Mutating a minibinder against a Bacteroidota SPOR domain-containing protein

The starting design was a 69-residue helical minibinder that lay with its second and third helices against a SPOR domain-containing protein from Bacteroidota. The target sequence may represent a single domain of that protein.

Target: MAKIAVKTYKEAVEATPDVKNCFQAGLSGLGTNSTKVNAVNTRLFNGSVNIDLCTATKYANENRWDYSFGYNDKAYFIEVHPANTSEVDVVIKKLQWLKNWLSSQAPELNKIKAQTPYYWIQSGKGAILPGSNQARKVAQAGIKPMPSLRLS

Starting design: SFEELIRLRDELKRLNAPPGVAAADQMIEAYKKKPDERALRRFNELLRKHIAEVKEAQRRAREQKSNHQ

The two are predicted to dock like this:
């Protein structure tokens, strides 16, 4: 028996003051970037949130993350961002903002995050130079850019 | 400009985009309490992007419905 209460994705969003009014059905919170995420069983998508838009007032000048979505009641967090070498430091800063935000402001979303919850989806043809310091930073952070995300 | 922020919020209301309207209302109130021109530029950029996404999503929905009739 689980001793810690676990919320559905929608419940976790609604329990998070910064985004509680921003829940959207399916992948609608990703806007035009919804085409960059798909799954074997699309019925398992639990909703989505445009984090960047919805936290912009409170964190106006910070390195906010783009989106979250739920799949099989696990939380996923995606950043759609150019993937050239010079962009690595910005995406790493955004990931750090997200992890801090999850722990301090969104604990219910943090509790239900997937085993591999963070993804960088590239918004272009750029690539990180192999062997560079930036390539090592990406590998260490576990956030290698990819053209799209497909969930099992 | 702040005048643009109001106009963008009104456009989101016309488009029936509740998450965008809620965000814009918060941005308006935040600017009224503490003017910050850097934040205002970012607010306007975000709302312009969101409006474009809402319009595109509505266009796609209409196109899909038409193609299935």
């Amino acid at each position: 028996m689980a001793k810690i209460a676990v919320k559905t994705y929608k419940e976790a969003v609604e329990a998070t003051p910064d985004v509680k009014n921003c829940f959207q059905a399916g992948l609608s919170g990703l806007g035009t970037n919804s085409t960059k995420v798909n799954a074997v069983n699309t019925r398992l998508f639990n909703g989505s949130v445009n984090i960047d838009l919805c936290t912009a007032t409170k964190y106006a000048n910070e390195n906010r993350w783009d989106y979250s979505f739920g799949y099989n009641d696990k939380a996923y967090f995606i950043e759609v961002h150019p993937a050239n070498t010079s962009e690595v430091d910005v995406v790493i800063k955004k990931l750090q903002w997200l992890k801090n935000w999850l722990s301090s402001q969104a604990p219910e979303l943090n509790k239900i995050k997937a085993q591999t919850p963070y993804y960088w989806i590239q918004s272009g043809k750029g690539a990180i130079l192999p062997g560079s310091n930036q390539a090592r930073k990406v590998a260490q952070a576990g956030i290698k850019p990819m053209p799209s995300l497909r969930l099992s | 400009s702040f005048e643009e922020l109001i106009r963008l919020r009104d456009e989101l209301k016309r488009l029936n985009a509740p998450p965008g309207v809620a965000a814009a209302d918060q941005m308006i109130e935040a600017y009224k309490k503490k003017p910050d021109e850097r934040a205002l530029r970012r607010f306007n950029e975000l709302l312009r992007k969101h409006i474009a996404e809402v319009k595109e999503a509505q266009r796609r929905a209409r196109e899909q419905k038409s193609n299935h009739q």

On binder helix 2, P19 rested against Q24 in a target loop, while A23, Q26 and M27 met the target helix carrying L53 and T57. On binder helix 3, F43, L46 and H50 covered the target's D52, L53, T57 and A60. Binder R38 and R42 reached the target loop at A60 and N61, and farther along, binder E53 and E56 lay against target T32. All structures and binding effects here were predictions from computer models of the interface, and none was measured.

The K33A mutant left predicted binding unchanged. Position 33 on binder helix 2 had no lasting contact with the target as either lysine or alanine, so shortening the side chain removed nothing from the interface.

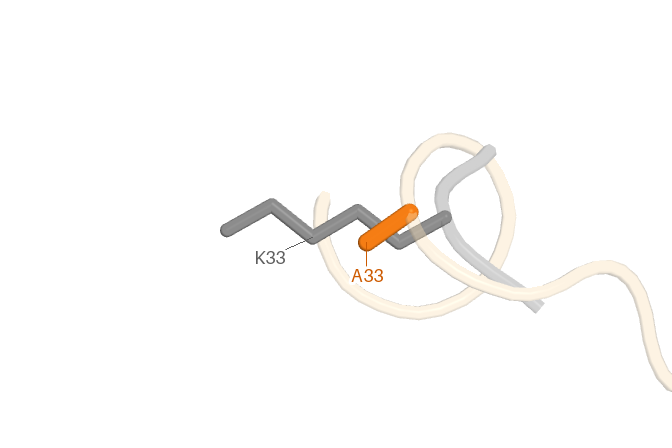
K33A, with no target residue near enough to draw; close-ups show the old side chain in gray, the new one in orange and target residues in blue. Here and below, any dashes link polar atoms that lie close in one sampled model; the text follows the consensus of the predictions, so the two can differ.

F43R+E53H was predicted to destabilize the complex severely. On binder helix 3, F43 had covered target T57 and A60, and E53 had rested on target T32. The mutant could not be placed reliably on the target. Putting a charge against a small, largely nonpolar patch may have been costly, but the effects of the two mutations could not be separated.

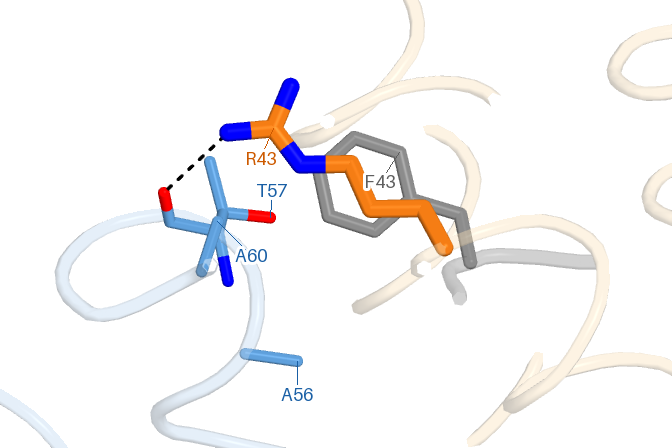
F43R beside target A56, T57 and A60.

With R42H, predicted binding was weaker. The arginine on binder helix 3 had donated a hydrogen bond to the backbone of target A60, whereas histidine only grazed A60 and N61. Reaching that backbone apparently mattered more than relieving the repulsion between binder R42 and the nearby target R64.

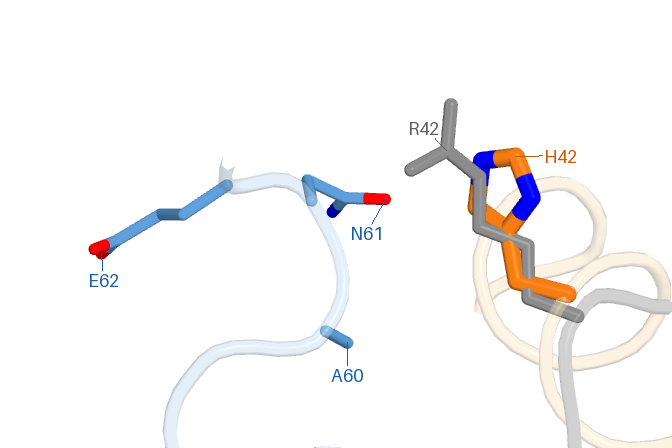
R42H beside target A60, N61 and E62.

Q64K was predicted to be neutral. Neither glutamine nor lysine engaged the target from this spot near the end of binder helix 3, so the added charge had no evident partner. The starting design remained the best design so far.

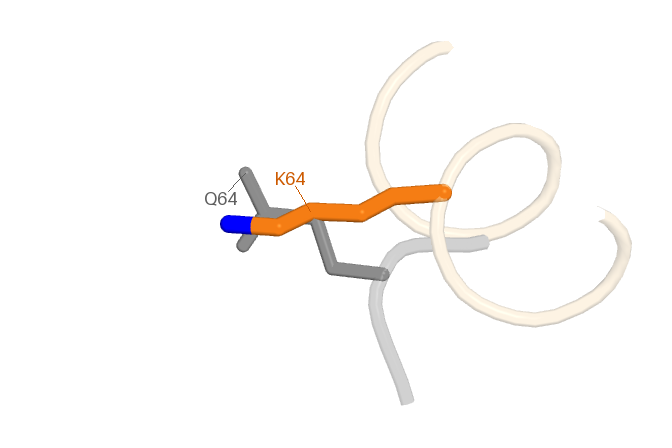
Q64K, with no target residue close enough to show.

M27P+R42S underperformed badly in silico. Binder M27 had made a backbone hydrogen bond with target T57, and R42 had bonded to the backbone of target A60. The mutant had no dependable binding pose. Proline probably disturbed helix 2, and serine would have lacked the arginine's reach, though either mutation could have driven the loss.

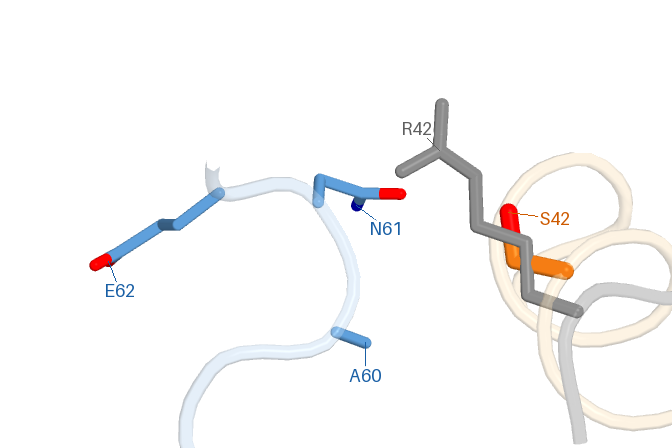
R42S beside target A60, N61 and E62.

A57L made predicted binding much stronger and was carried forward as the best design so far. The alanine on binder helix 3 had made no consistent contact, but leucine reached target G31. Because glycine has no side chain, it leaves backbone exposed for a nonpolar group to cover, which may explain the gain. Elsewhere, binder P19 picked up target C22 and M27 settled against target T57. Binder R42 moved away from target R64, and F43 left target T57 and A60.

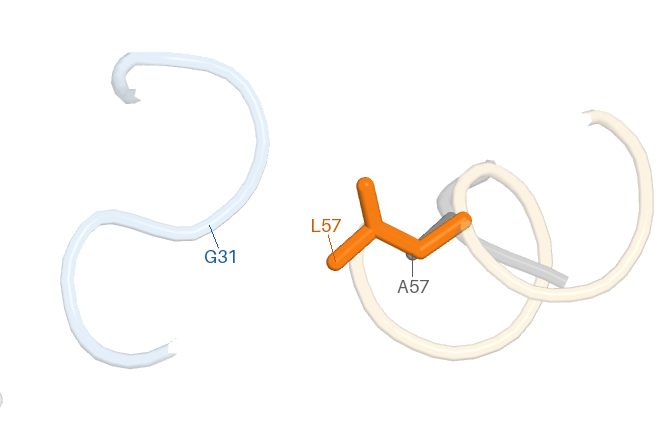
A57L beside target G31.

For P19S+E53R, predicted binding was sharply reduced. Serine at binder position 19 kept the contacts with target C22 and Q24 and even added a hydrogen bond to Q24. Binder E53 had been hydrogen-bonded to target T32, whereas arginine merely brushed T32 and N33. The loss of that bond or of proline's nonpolar ring could have contributed, and the new bond evidently did not compensate.

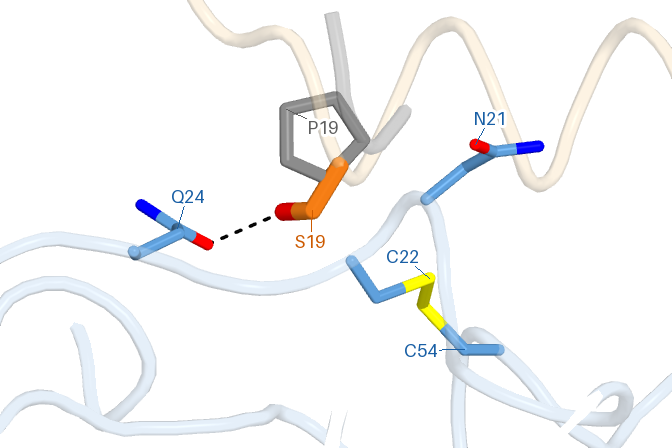
P19S beside target N21, C22, Q24 and C54.

M27I was predicted to be deleterious. Like methionine, isoleucine lay against target T57, but binder Q26 lost T57 and P19 lost target C22. New contacts from binder A30 to target T57, and from R38 and R42 to target N61, did not offset this. The stiffer, beta-branched side chain may have changed how helix 2 sat.

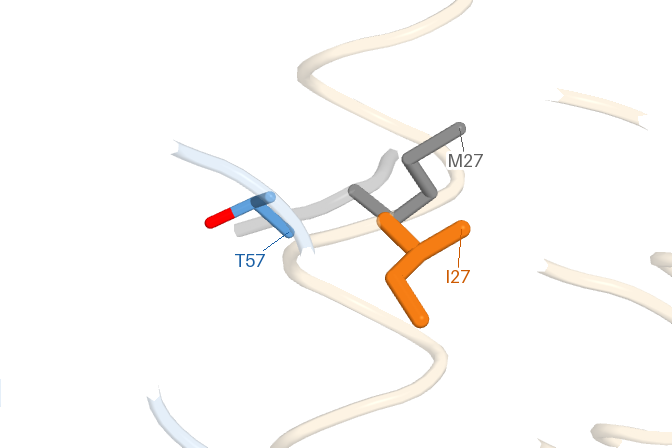
M27I beside target T57.

Predicted binding was about the same with M27H+L46S, which was not kept. Histidine at binder position 27 touched target A56 and T57 and hydrogen-bonded to T57. Binder Q26 also bonded to T57, and R38 to target N61. Meanwhile, serine gave up L46's contact with target D52 and only skimmed L53 and A56, binder P19 left target C22 and Q24, and F43 left target A56. The polar gains may have balanced the lost packing.

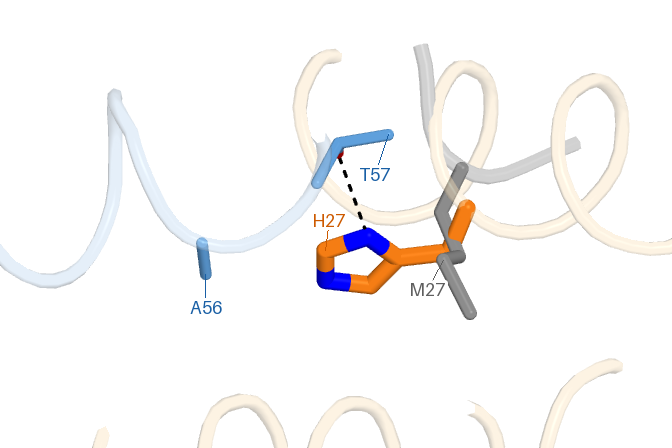
M27H beside target A56 and T57.

E53P greatly weakened predicted binding. Proline still touched target T32 but could not keep the glutamate's hydrogen bond to it. Binder L57, a turn away, came off target G31, and the other contacts slipped back toward the starting arrangement. Since proline has no backbone NH to sustain a helix, distortion of helix 3 was a likely cause.

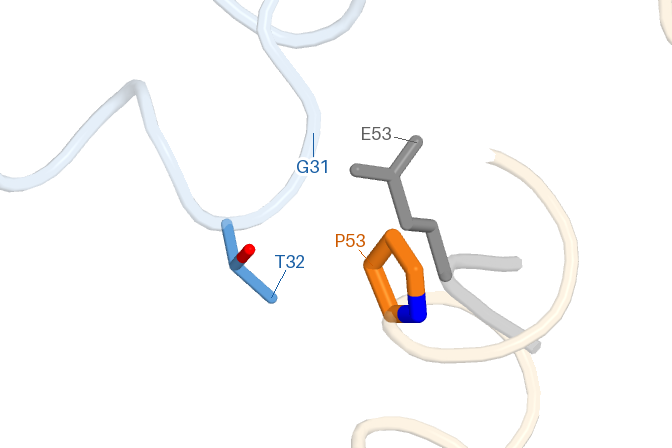
E53P beside target G31 and T32.

A23K+M27R had no clear effect on predicted binding and was set aside. On binder helix 2, lysine kept the alanine's contact with target L53 and extended to C54, while arginine hardly touched target T57, where methionine had rested. Binder D36, R38 and R42 gained hydrogen bonds to target N61, but P19 lost target C22 and Q24. Contact seemed to shift from one part of the site to another with no net benefit.

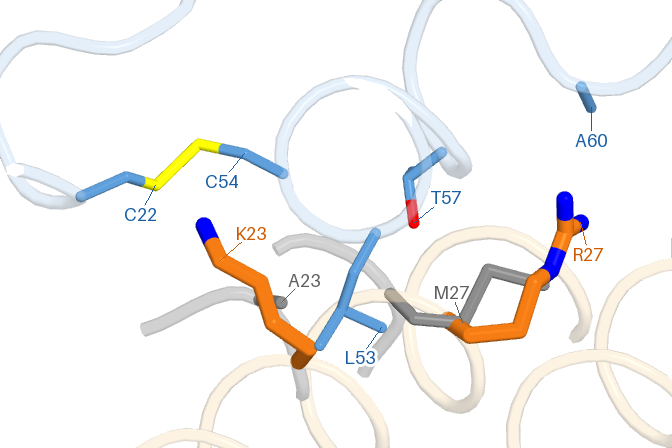
A23K and M27R beside target C22, L53, C54, T57 and A60.

P19I was predicted to stabilize the complex, and the mutant with I19 and L57 became the best design so far. Isoleucine met the same target residues as proline, C22 and Q24, and its larger nonpolar side chain may have covered them more fully. Hydrogen bonds also appeared from binder R38 to target N61 and from binder E53 to the backbone of target T32.

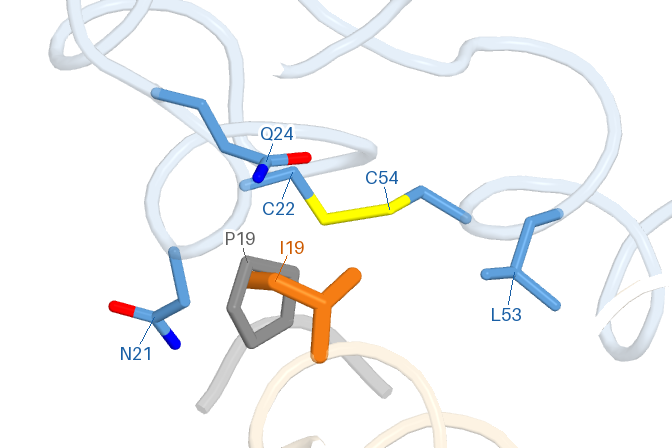
P19I beside target N21, C22, Q24, L53 and C54.

On this background, E53R was predicted to be neutral and was not adopted. Binder E53 had touched target G31 and T32 and hydrogen-bonded to T32, including its backbone, while arginine kept only packing against T32. Those bonds therefore looked dispensable. This also cast suspicion on P19S for the earlier loss with P19S+E53R, although the backgrounds differed.

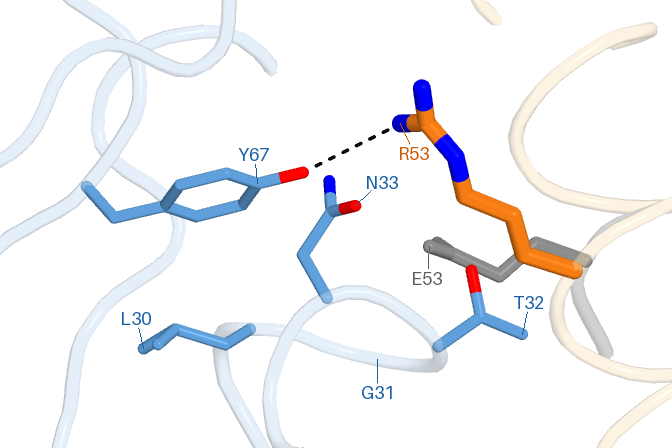
E53R beside target L30, G31, T32, N33 and Y67.

L57F underperformed the best design so far in silico. Binder L57 had lain across target G31 and T32, but phenylalanine found no stable contact, and binder E53 lost its hydrogen bonding to T32. With alanine apparently too short and the rigid ring seemingly a poor fit, this spot appeared to suit a medium-sized aliphatic side chain.

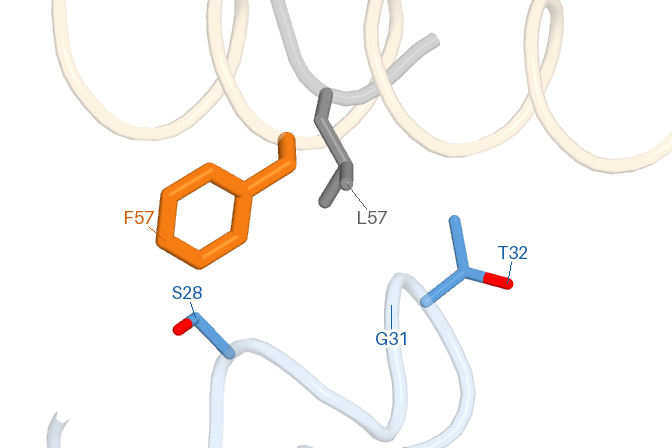
L57F beside target S28, G31 and T32.

Predicted binding was far weaker for A39M+L47F. Both binder positions, on helix 3, had been only in glancing contact, and now methionine pressed on target A60 and phenylalanine on target L53. Binder M27 gained target A56 but lost its backbone hydrogen bond with T57, while F43 lost target A56 and L46 lost target D52. The added bulk may have wedged the existing interface apart, though neither mutation was tested alone.

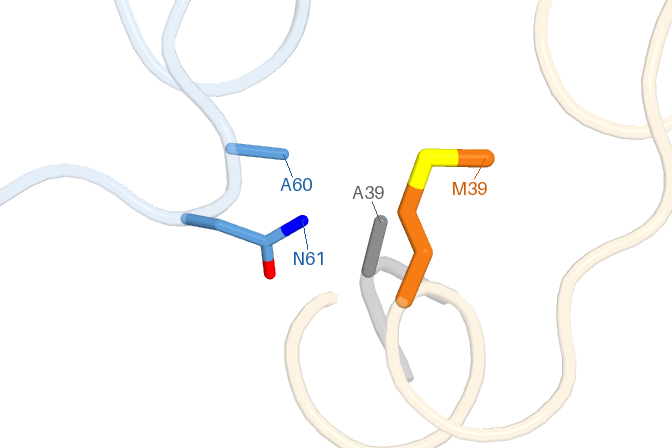
A39M beside target A60 and N61.

A23Y+D36T reduced predicted binding. Tyrosine at binder position 23 extended from target L53 to C54, while threonine, in the binder loop between helices 2 and 3, lost the aspartate's hydrogen bond to target N61. Binder A30 and F43 gained target T57, and R38 packed against N61. However, binder I19 lost target C22, Q26 came off T57, and M27 lost its backbone bond there. Crowding by the ring, the missing loop bond, or both could have been responsible.

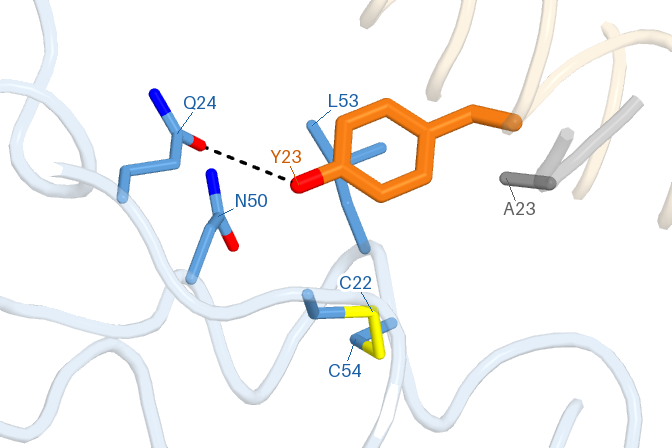
A23Y beside target C22, Q24, N50, L53 and C54.

I19F+E53Q outperformed the best design so far in silico and was kept. Phenylalanine took over the isoleucine's contacts with target C22 and Q24, plausibly offering them a broader surface. Glutamine retained packing and a hydrogen bond at target T32 without the glutamate's charge, but gave up G31 and the bond to the T32 backbone. Binder R42 gained hydrogen bonds to the backbone of target N61 and E62, and binder R60 reached T32. The improvement could not be assigned to either mutation alone.

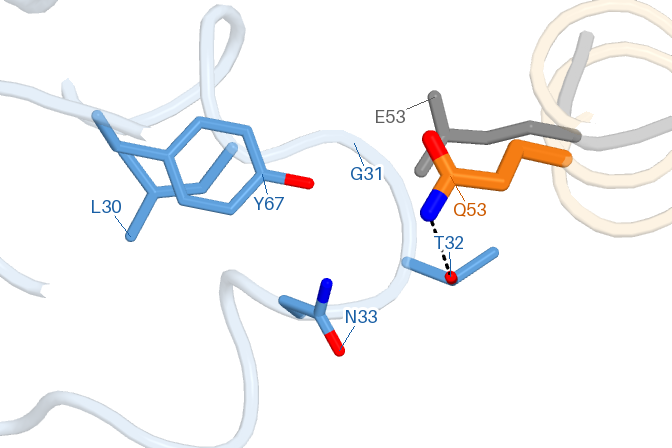
E53Q beside target L30, G31, T32, N33 and Y67.

That mutant was the best design overall and differed from the start by P19F+E53Q+A57L. Its predicted binding was much stronger than that of the starting design, and its interface was modelled with confidence.

Final design: SFEELIRLRDELKRLNAPFGVAAADQMIEAYKKKPDERALRRFNELLRKHIAQVKELQRRAREQKSNHQ

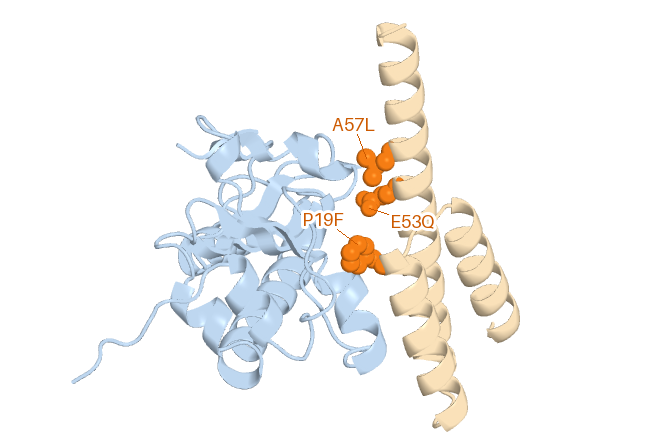
The final complex, with the target in pale blue, the binder in pale orange and the side chains that differ from the start as orange spheres.

Against this target, the predictions favored nonpolar cover at the edges of the site: leucine at binder position 57 over target G31 and T32, and isoleucine or phenylalanine at position 19 over target C22 and Q24. Between them, the favored designs kept binder A23, Q26, M27, F43, L46 and H50 on the target helix spanning D52 to T57. At the target loop from A60 to E62, they used the long reach of binder R42 to bond with the backbone, with D36 and R38 bonding to target N61. Binder position 53 accepted glutamate, glutamine or arginine beside target T32, and the substitutions at 33 and 64 made little difference.

The predictions disfavored proline within the contacting helices at 53 and probably 27, isoleucine at 27, histidine at 42 and phenylalanine at 57. With less certainty, because the mutations came in pairs, they also argued against serine at 19, arginine at 43 and extra bulk at 39 and 47.